An exposed leucine, sitting next to a proline in a loop and bordered by acidic side chains, is the most distinctive feature of the site studied here, on a DUF4276 family protein from Gordonia soli. It offers a binder a small greasy foothold in otherwise strongly charged surroundings. The binder was a 93-residue helical minibinder, altered by one or two edits at a time, with each mutant compared against the running best. All structures and binding outcomes described here were computed by a prediction model; none was measured.

Target sequence: MTRVIVEGPSDRGMAEAVLREAGQKVGSITVRGGKTKIDPLLSSYNRAARHSPLIVFRDTDTKCPLELRKYLTHDVEDMAPGFMLRLVHPMTEGWLLSDKYGFARYFHVSPGKIPTDTGSLVDAKSTLLALCMKSTSRDIRAEVVRKDGKTGPLYTDHLNEFASRYWDVAAASEQNDSLRRAVERIRVISAS

Starting binder sequence: SASEADLSPALRRQMRAGDGPGEYPRLLQAYLRAMQEQWRRRSSARGAERREADRLYALLRRIYRRTKRKLDRLMARDPAFAREAEAEARRLQ

In silico complex, binder last:
């Protein structure tokens, strides 16, 4: 029903959960491999959205969401009602951390160590990895993050499982403004 | 729940292969690939097919963990085994 574009494979579960919370059915999720692959295609996505709804999730990477939206859409003509660009501020990991009790429970970390203001995080991915390095679960420590601080062999799998099955989107929306806006705006897209 | 009999014939053959230091990293990679396949299958599946993908994913993750723990114990006991296993893991990246 609704086509979804995301940057990376670890964003699939977030997109499913957000659309489900907003009462929308996912038709497809396409992973584009980052902002440099998404940004040049926004006009094409707008044209495609004239035929069926299409939502793009794109991280702000801490840039100002208002200024970034203007920059990204300056040459997108005749914005289609079915086209939606959702700016993820600062990135998917920040949205996931915004349900601190659900995150803490799944990843076996202290909820008190999770930053309160996820919208201000400079690097939410590094924050998530640092939390998981100190997880009380051997499996989380071995699978989510490597000893050198890079993503572990099951990073994508854990983020998608948490997001799709355990992430409390409603609670997270109360703590992160771009997530709240995303759920509100997606909720009103017409299903055909 | 899913059982090992539900895994592909190729993966089952690889699970029965010898337990040398090169075989463990290759087997772990095969499990990760199989898990990714089940996640992709789940995203487009409904009903029984979706439930089967979830069961196979959970099984593969349990087997991955069991195999990884066994590899870690072998590497802790035998430095030459560990060097060869690590070299193969790097080659696979």
């Amino acid at each position: 029903m609704t086509r979804v574009i995301v940057e990376g494979p670890s964003d699939r579960g977030m997109a499913e959960a957000v659309l489900r919370e907003a009462g929308q059915k996912v038709g497809s999720i396409t992973v584009r491999g980052g902002k440099t692959k998404i940004d040049p295609l926004l006009s094409s996505y707008n044209r495609a959205a004239r035929h069926s709804p299409l939502i793009v999730f794109r991280d702000t990477d801490t840039k100002c969401p208002l200024e970034l939206r203007k920059y990204l859409t300056h040459d997108v003509e005749d914005m289609a009602p079915g086209f939606m660009l959702r700016l993820v501020h600062p990135m998917t990991e920040g949205w996931l951390l915004s349900d601190k009790y659900g995150f803490a429970r799944y990843f076996h970390v202290s909820p008190g160590k999770i930053p309160t203001d996820t919208g201000s995080l400079v690097d939410a991915k590094s924050t998530l990895l640092a939390l998981c390095m100190k997880s009380t679960s051997r499996d989380i420590r071995a699978e989510v993050v490597r000893k050198d601080g890079k993503t572990g062999p099951l990073y994508t799998d854990h983020l998608n499982e948490f997001a799709s099955r355990y992430w409390d989107v409603a609670a997270a929306s109360e703590q992160n403004d771009s997530l709240r806006r995303a759920v509100e705006r997606i909720r009103v897209i017409s299903a055909s | 729940s899913a059982s090992e009999a539900d895994l592909s014939p190729a993966l089952r053959r690889q699970m029965r292969a010898g337990d040398g230091p090169g075989e463990y990293p290759r087997l772990l990679q095969a499990y990760l690939r199989a898990m990714q396949e089940q996640w992709r299958r789940r995203s487009s599946a409904r009903g029984a097919e979706r439930r089967e993908a979830d069961r196979l994913y959970a099984l593969l993750r349990r087997i991955y963990r069991r195999t990884k723990r066994k590899l870690d114990r072998l590497m802790a006991r035998d430095p030459a085994f560990a060097r060869e296993a690590e070299a193969e893991a790097r080659r696979l990246q």

The leucine is Leu154 of the target, and its neighbour is Pro153. In the starting design, binder residues Leu32, Met35 and Tyr64 packed against Leu154, while Trp39 lay on the target's Asn160 and Glu161. Around this core, binder arginines met target acids: Arg42 paired with Glu16, Arg61 with Glu161, Arg65 with Asp139 and Glu143, and Arg69 with Asp139. Tyr57 hydrogen-bonded to Asp157. The starting design served as the first running best.

The first mutant carried R42N + Y64H. Arg42, in the binder's second helix, formed a salt bridge with the target's Glu16 and lay near the like-charged Arg165; Tyr64, in the third helix, packed on Leu154. Relative to the running best, binding was predicted to deteriorate sharply, and the starting design was kept. The model settled on no reliable placement, so no new contacts could be read. Asparagine lacks the charge to pair with Glu16, and histidine is smaller and more polar than tyrosine; either change may have contributed.

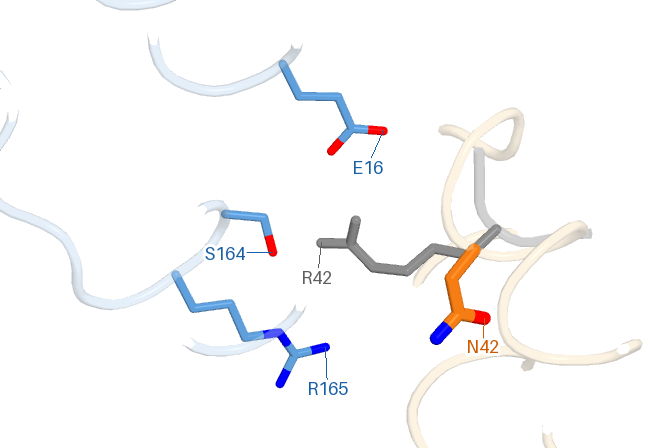
Close-up of R42N laid onto the earlier design's pose, with the old side chain in gray, the new one in orange and target residues Glu16, Ser164 and Arg165 in blue. These views use one predicted model apiece and draw its polar contacts as dashes; the discussion ignores those that don't recur across predictions.

The next mutant carried R65L + R69L, both in the third helix. Arg65 packed on and formed salt bridges with the target's Asp139 and Glu143; Arg69 paired with Asp139 while lying near Arg138. The double edit was predicted to compromise affinity for the target severely, and it was dropped. Again no dependable pose emerged. Leucine cannot replace a positive charge facing two acids, which probably explains much of the loss, though the two positions were not separated.

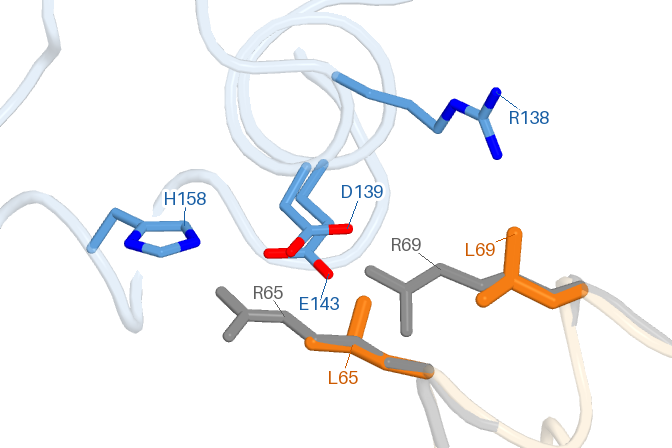
Close-up of R65L and R69L laid onto the earlier design's pose, with target residues Arg138, Asp139, Glu143 and His158.

S43D + D54T followed. Ser43, in the second helix, lay loosely beside the target's Arg12 and Glu16, and Asp54, in the third helix, had slight contact with Arg165. With both edits applied, binding to the target was presumably reduced, and the running best stood. The predicted placement was too uncertain to give new contacts. Aspartate at 43 may have been repelled by Glu16, while threonine at 54 gave up a negative charge near Arg165; the pair cannot be untangled.

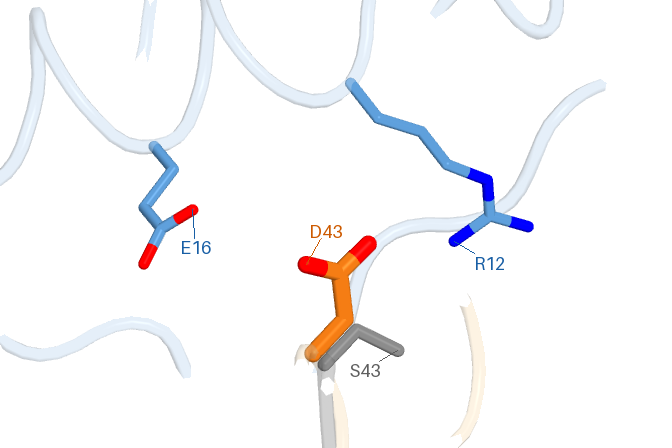
Close-up of S43D, with target residues Arg12 and Glu16.

R40A + R66E altered two arginines, one in the second helix and one in the third, neither with a steady contact to the target. Relative to the running best, binding was predicted to improve by a large margin, and this mutant became the new running best. Ala40 sat lightly near the target's Arg12, and Glu66 touched nothing steadily. Met35 lost its packing on Leu154, and Arg65 its packing on Glu143, so the contacts do not account for the gain. Less positive charge near Arg12 may have helped, but the credit cannot be divided between the edits.

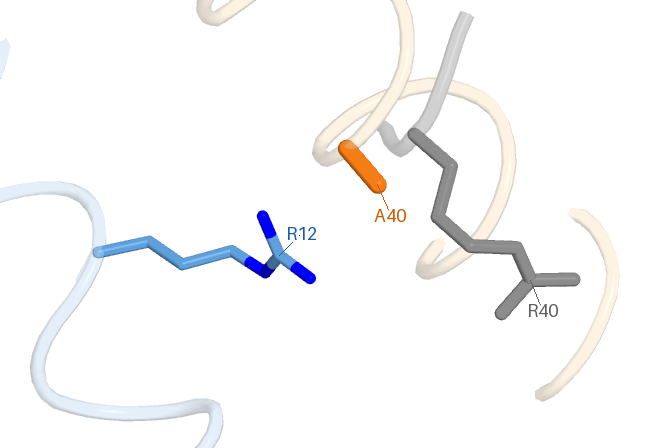
Close-up of R40A, with target residue Arg12.

A5S + Y57K came next. Ala5, in a loop, touched no target residue steadily; Tyr57, in the third helix, hydrogen-bonded to the backbone of the target's Asp157. The pair was predicted to boost affinity for the target, and it was carried forward. Ser5 remained without a steady contact, and Lys57 lay only loosely near Glu161. Elsewhere, Met35 regained Leu154, Trp39 hydrogen-bonded to Asp157 and Ser43 to Arg12, while Trp39 lost its packing on Arg12 and Arg42 its hydrogen bond to Ser164. A positive charge plausibly suits the acidic surface around position 57, although the edits were not tested apart.

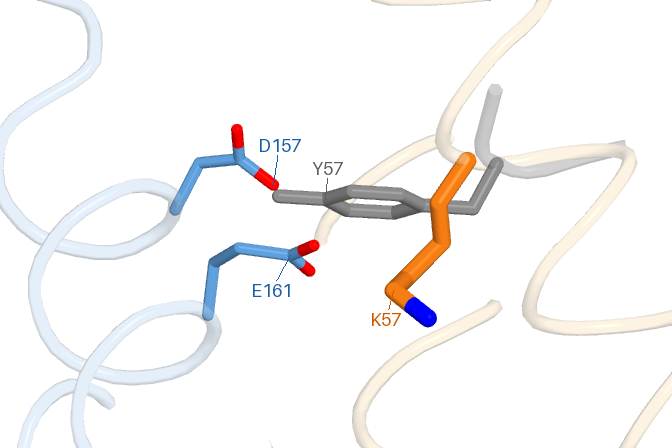
Close-up of Y57K, with target residues Asp157 and Glu161.

R33N changed a second-helix arginine that made no steady contact with the target. With this edit applied, binding was presumably maintained at about the same level, and the running best was left as it was. Asn33 made no steady contact either. The simplest inference is that this position lies outside the working interface.

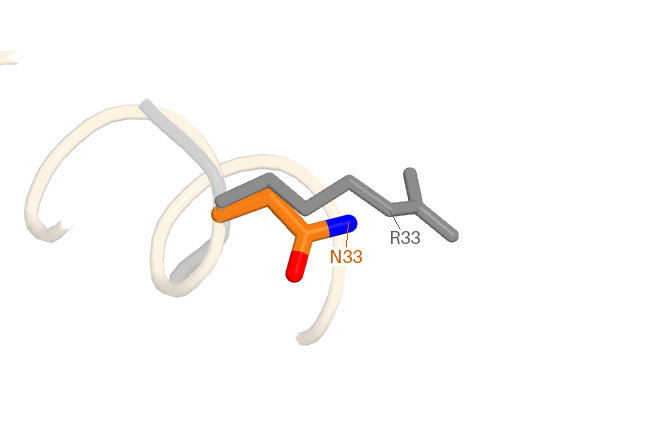
Close-up of R33N, where no target residue is close enough to be drawn.

K57Y + R65Q restored the original tyrosine at 57 and neutralised position 65. Lys57 had lain loosely near the target's Glu161, while Arg65 packed on and paired with Asp139 and Glu143. Relative to the running best, binding was predicted to deteriorate greatly, and the mutant was set aside. No trustworthy pose was available for reading contacts. Both edits removed positive charge facing acids, a likely handicap, but their shares remain unknown.

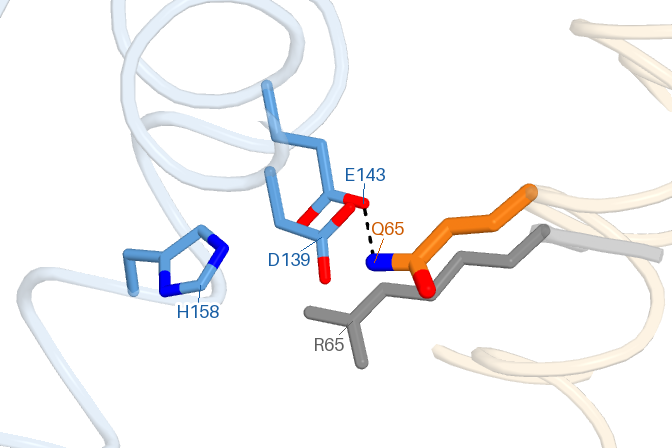
Close-up of R65Q, with target residues Asp139, Glu143 and His158.

S44P + R50K touched the second and third helices. Ser44 brushed the target's Gly27; Arg50 formed a salt bridge with Glu16 and lay near the like-charged Arg20. The double edit was predicted to compromise affinity for the target, and it was not kept. Pro44 packed on Val26, but Lys50 lost Glu16 and instead lay near Arg165, another positive charge. Arg46 lost its hydrogen bond to the backbone of Val26, while Arg69 gained a salt bridge with Asp139. Proline often fits poorly within a helix, which may have mattered, but the responsible edit was not isolated.

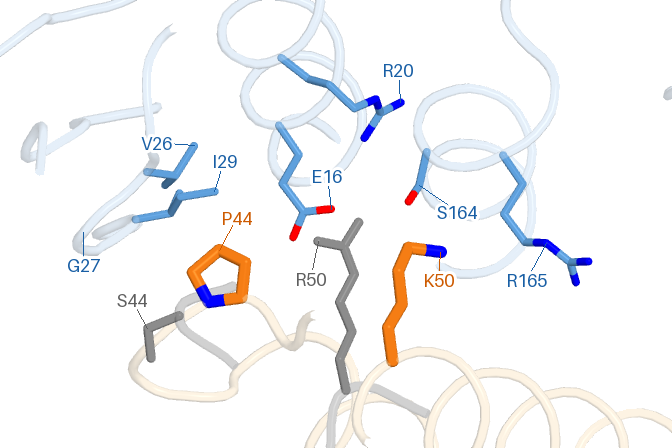
Close-up of R50K and S44P, with target residues Glu16, Arg20, Val26, Gly27, Ile29, Ser164 and Arg165.

R46H was tested alone. Arg46, in the loop between the second and third helices, hydrogen-bonded to the backbone of the target's Val26. With the edit applied, binding was presumably maintained, at about the level of the running best, which was retained. His46 packed on Met1 in place of the lost hydrogen bond, and Arg50 no longer lay close to Arg20. The new packing may have offset what was given up.

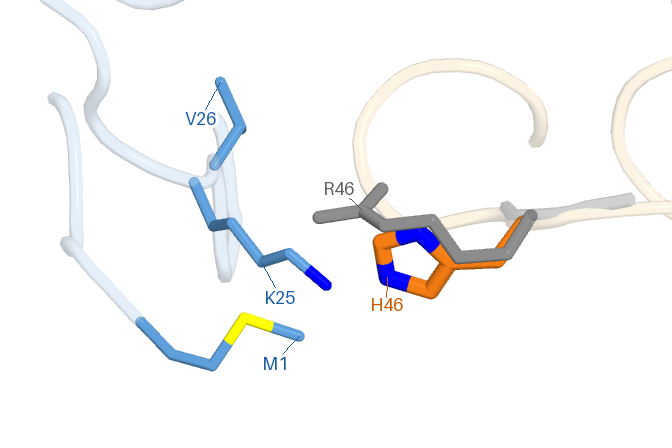
Close-up of R46H, with target residues Met1, Lys25 and Val26.

W39V, also a single edit, altered the second-helix tryptophan that hydrogen-bonded to the target's Asp157 and packed on Asn160 and Glu161. Relative to the running best, binding was predicted to deteriorate markedly, and the tryptophan stayed. Val39 made only light contact with Arg12 and Asn160. Ser43 lost its packing on Ile29 and Arg46 its hydrogen bond to the Val26 backbone; Arg50 moved out of reach of Arg20, and Lys57 gained a salt bridge with Asp157. Valine is much smaller than tryptophan and cannot hydrogen-bond through its side chain, which probably explains the loss.

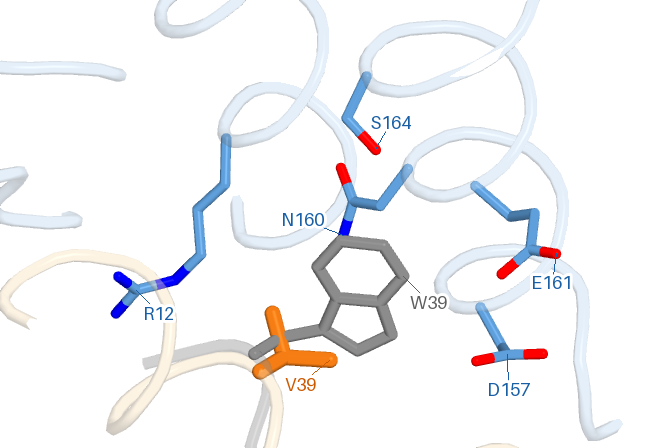
Close-up of W39V, with target residues Arg12, Asp157, Asn160, Glu161 and Ser164.

W39Q + Y64R changed the same tryptophan together with Tyr64, which by then packed on both Pro153 and Leu154 of the target. The double edit was predicted to compromise affinity for the target heavily, and the running best remained in place. The model offered no firm placement. Glutamine is polar but lacks tryptophan's aromatic bulk, and arginine would bring charge to a greasy patch; both probably hurt, in unknown proportion.

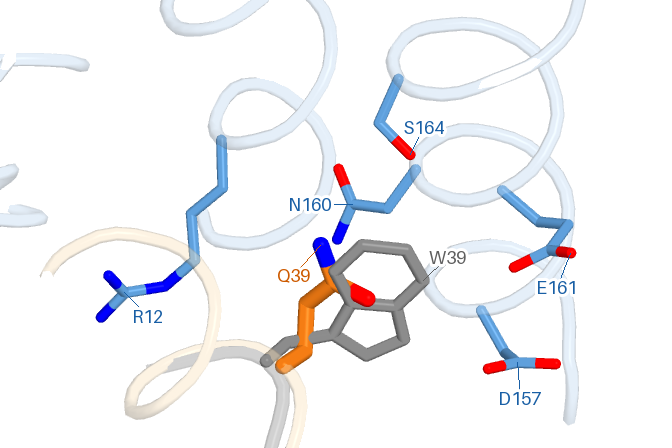
Close-up of W39Q laid onto the earlier design's pose, with target residues Arg12, Asp157, Asn160, Glu161 and Ser164.

R50W + Y64W placed two tryptophans in the third helix. Arg50 paired with the target's Glu16 near Arg20, and Tyr64 packed on Pro153 and Leu154. With both applied, binding was presumably maintained, and the running best did not change. Trp64 kept both packing partners, whereas Trp50 only grazed Arg165. Arg42 gained a hydrogen bond to Ser164, Ser43 one to Glu16, and Asp54 a salt bridge with Arg165; Leu32 lost its packing on Leu154, Arg61 its salt bridge with Glu161, and Arg65 its packing on Asp139. These gains and losses may have balanced, with aromatic bulk preserved at 64.

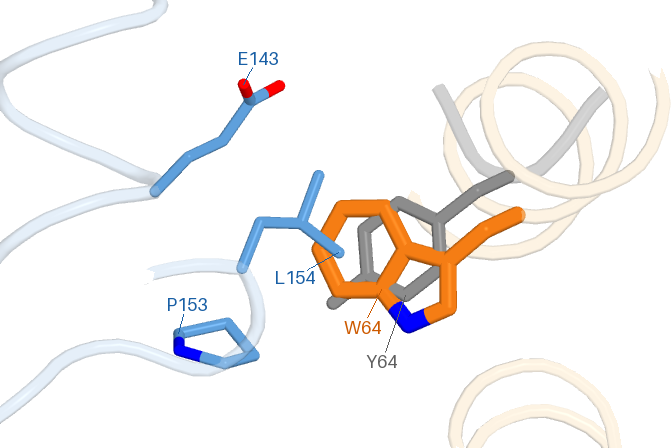
Close-up of Y64W, with target residues Glu143, Pro153 and Leu154.

R50S + R65Q altered two third-helix arginines, one paired with the target's Glu16 and the other with Asp139 and Glu143. Relative to the running best, binding was predicted to deteriorate profoundly, and neither edit was adopted. Ser50 made no steady contact, and Gln65 touched Asp139 and Glu143 only weakly. Arg61 exchanged its salt bridge with Glu161 for a hydrogen bond to His158. The loss of charge pairing at 65 is a likely contributor, although the change at 50 prevents a firm assignment.

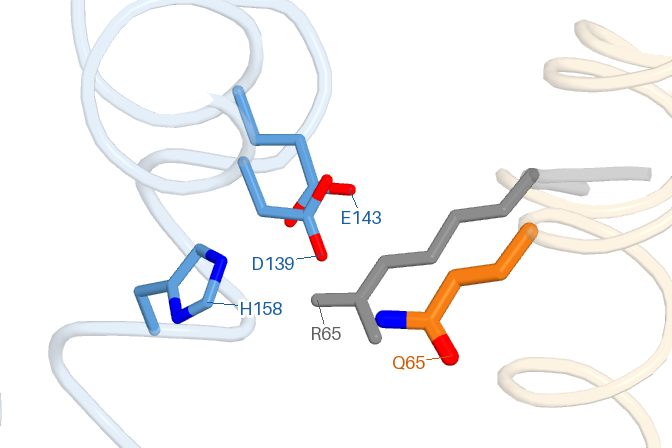
Close-up of R65Q, with target residues Asp139, Glu143 and His158.

I63L was a single edit in the third helix, at a residue without a steady target contact. It was predicted to boost affinity for the target, and it became the new running best. Leu63 also made no steady contact. Lys57, however, now packed on and formed a salt bridge with the target's Asp157, while Arg42 came near the like-charged Arg20. Any benefit was therefore probably indirect, and the contacts do not show how it arose.

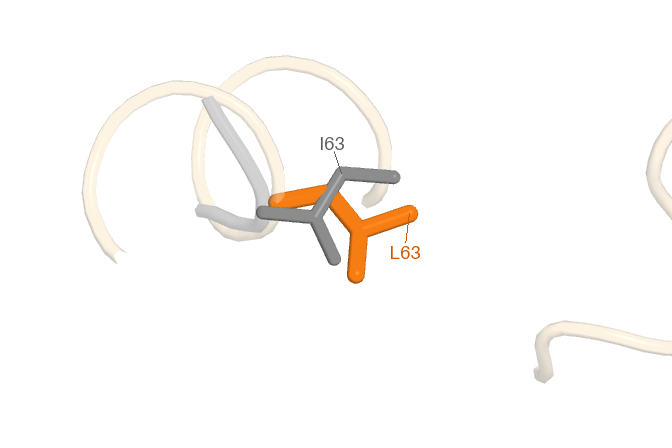
Close-up of I63L, where no target residue is close enough to be drawn.

S43R + Y64H changed Ser43, which hydrogen-bonded to the target's Arg12 and packed on Ile29, and Tyr64, which packed on Pro153 and Leu154. With both applied, binding to the target was presumably reduced, and by a large amount; the running best was kept. The binder adopted a different pose, in which Arg43 lay lightly near Arg12, Glu16 and Asn160 and His64 had no steady contact. Repulsion between Arg43 and Arg12 and the loss of greasy packing at 64 are both plausible causes.

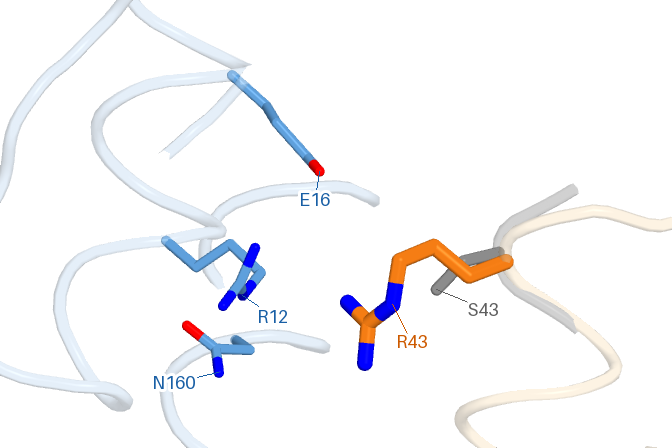
Close-up of S43R, with the old binder laid onto the new pose and target residues Arg12, Glu16 and Asn160.

L32H + S44T altered the second helix. Leu32 packed on the target's Pro153 and Leu154, and Ser44 lightly touched Gly27. Relative to the running best, binding was predicted to deteriorate, and the mutant was discarded. His32 hydrogen-bonded to the backbone of Pro153, and Thr44 packed on Ser28. Arg46 lost its hydrogen bond to the Val26 backbone, Lys57 its packing on Asp157, and Arg42 its proximity to Arg20. Replacing a greasy side chain with a more polar one probably weakened the fit to Leu154, though Thr44 may also have contributed.

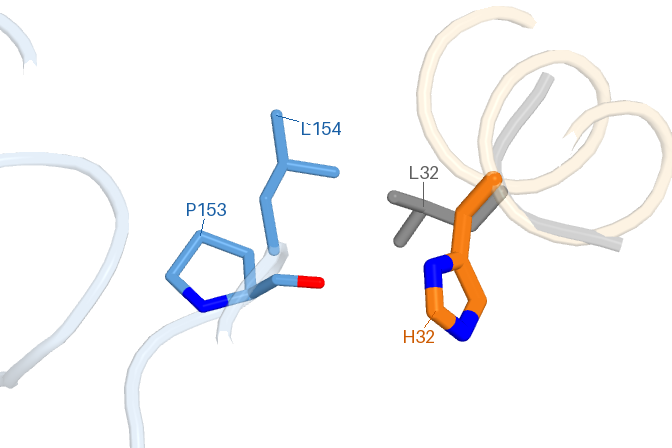
Close-up of L32H, with target residues Pro153 and Leu154.

The overall best was thus the I63L mutant, which also carried A5S, R40A, Y57K and R66E. It was predicted to bind far better than the starting design, with a confidently modelled interface.

Final binder sequence: SASESDLSPALRRQMRAGDGPGEYPRLLQAYLRAMQEQWARRSSARGAERREADRLKALLRRLYRETKRKLDRLMARDPAFAREAEAEARRLQ

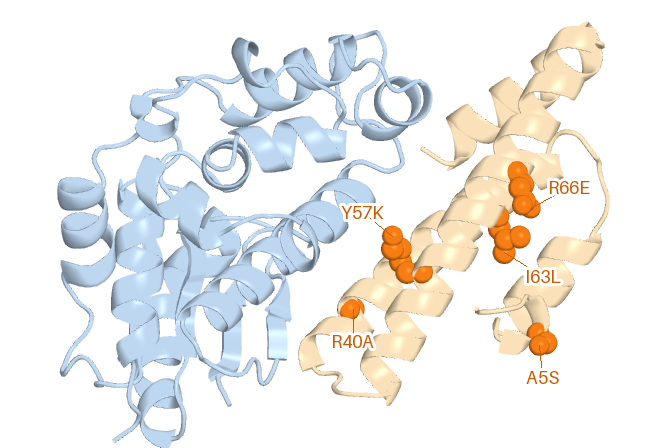
The whole final complex, with the target in pale blue, the binder in pale orange and the side chains that differ from the start as orange spheres.

For this target, the predictions favor a greasy and aromatic core framed by positive charge. Position 39 has the clearest case: tryptophan spans Asp157, Asn160 and Glu161, and valine alone was costly. At 64, an aromatic side chain suits Pro153 and Leu154; tyrosine and tryptophan both kept that packing, whereas histidine and arginine appeared only in much weaker mutants. Leucine at 32 serves the same patch.

Arginine at 65 faces Asp139 and Glu143, and every mutant that replaced it fared far worse, though always with a second edit. Arginine at 42, opposite Glu16, and lysine at 57, near Asp157 and Glu161, follow the same charge logic with less certainty. Position 50 is unsettled: lysine, serine and tryptophan gave different outcomes, each alongside another edit. Position 46 tolerated histidine.

What the predictions advise against is a small side chain at 39, lost positive charge opposite the acids, and polar or charged replacements against Leu154. Added charge at 43, between Arg12 and Glu16, also looks risky. Finally, residues without steady contacts still deserve attention: 33 was indifferent, but I63L alone was favorable, and the largest gain came with R40A + R66E, whose separate effects remain unknown.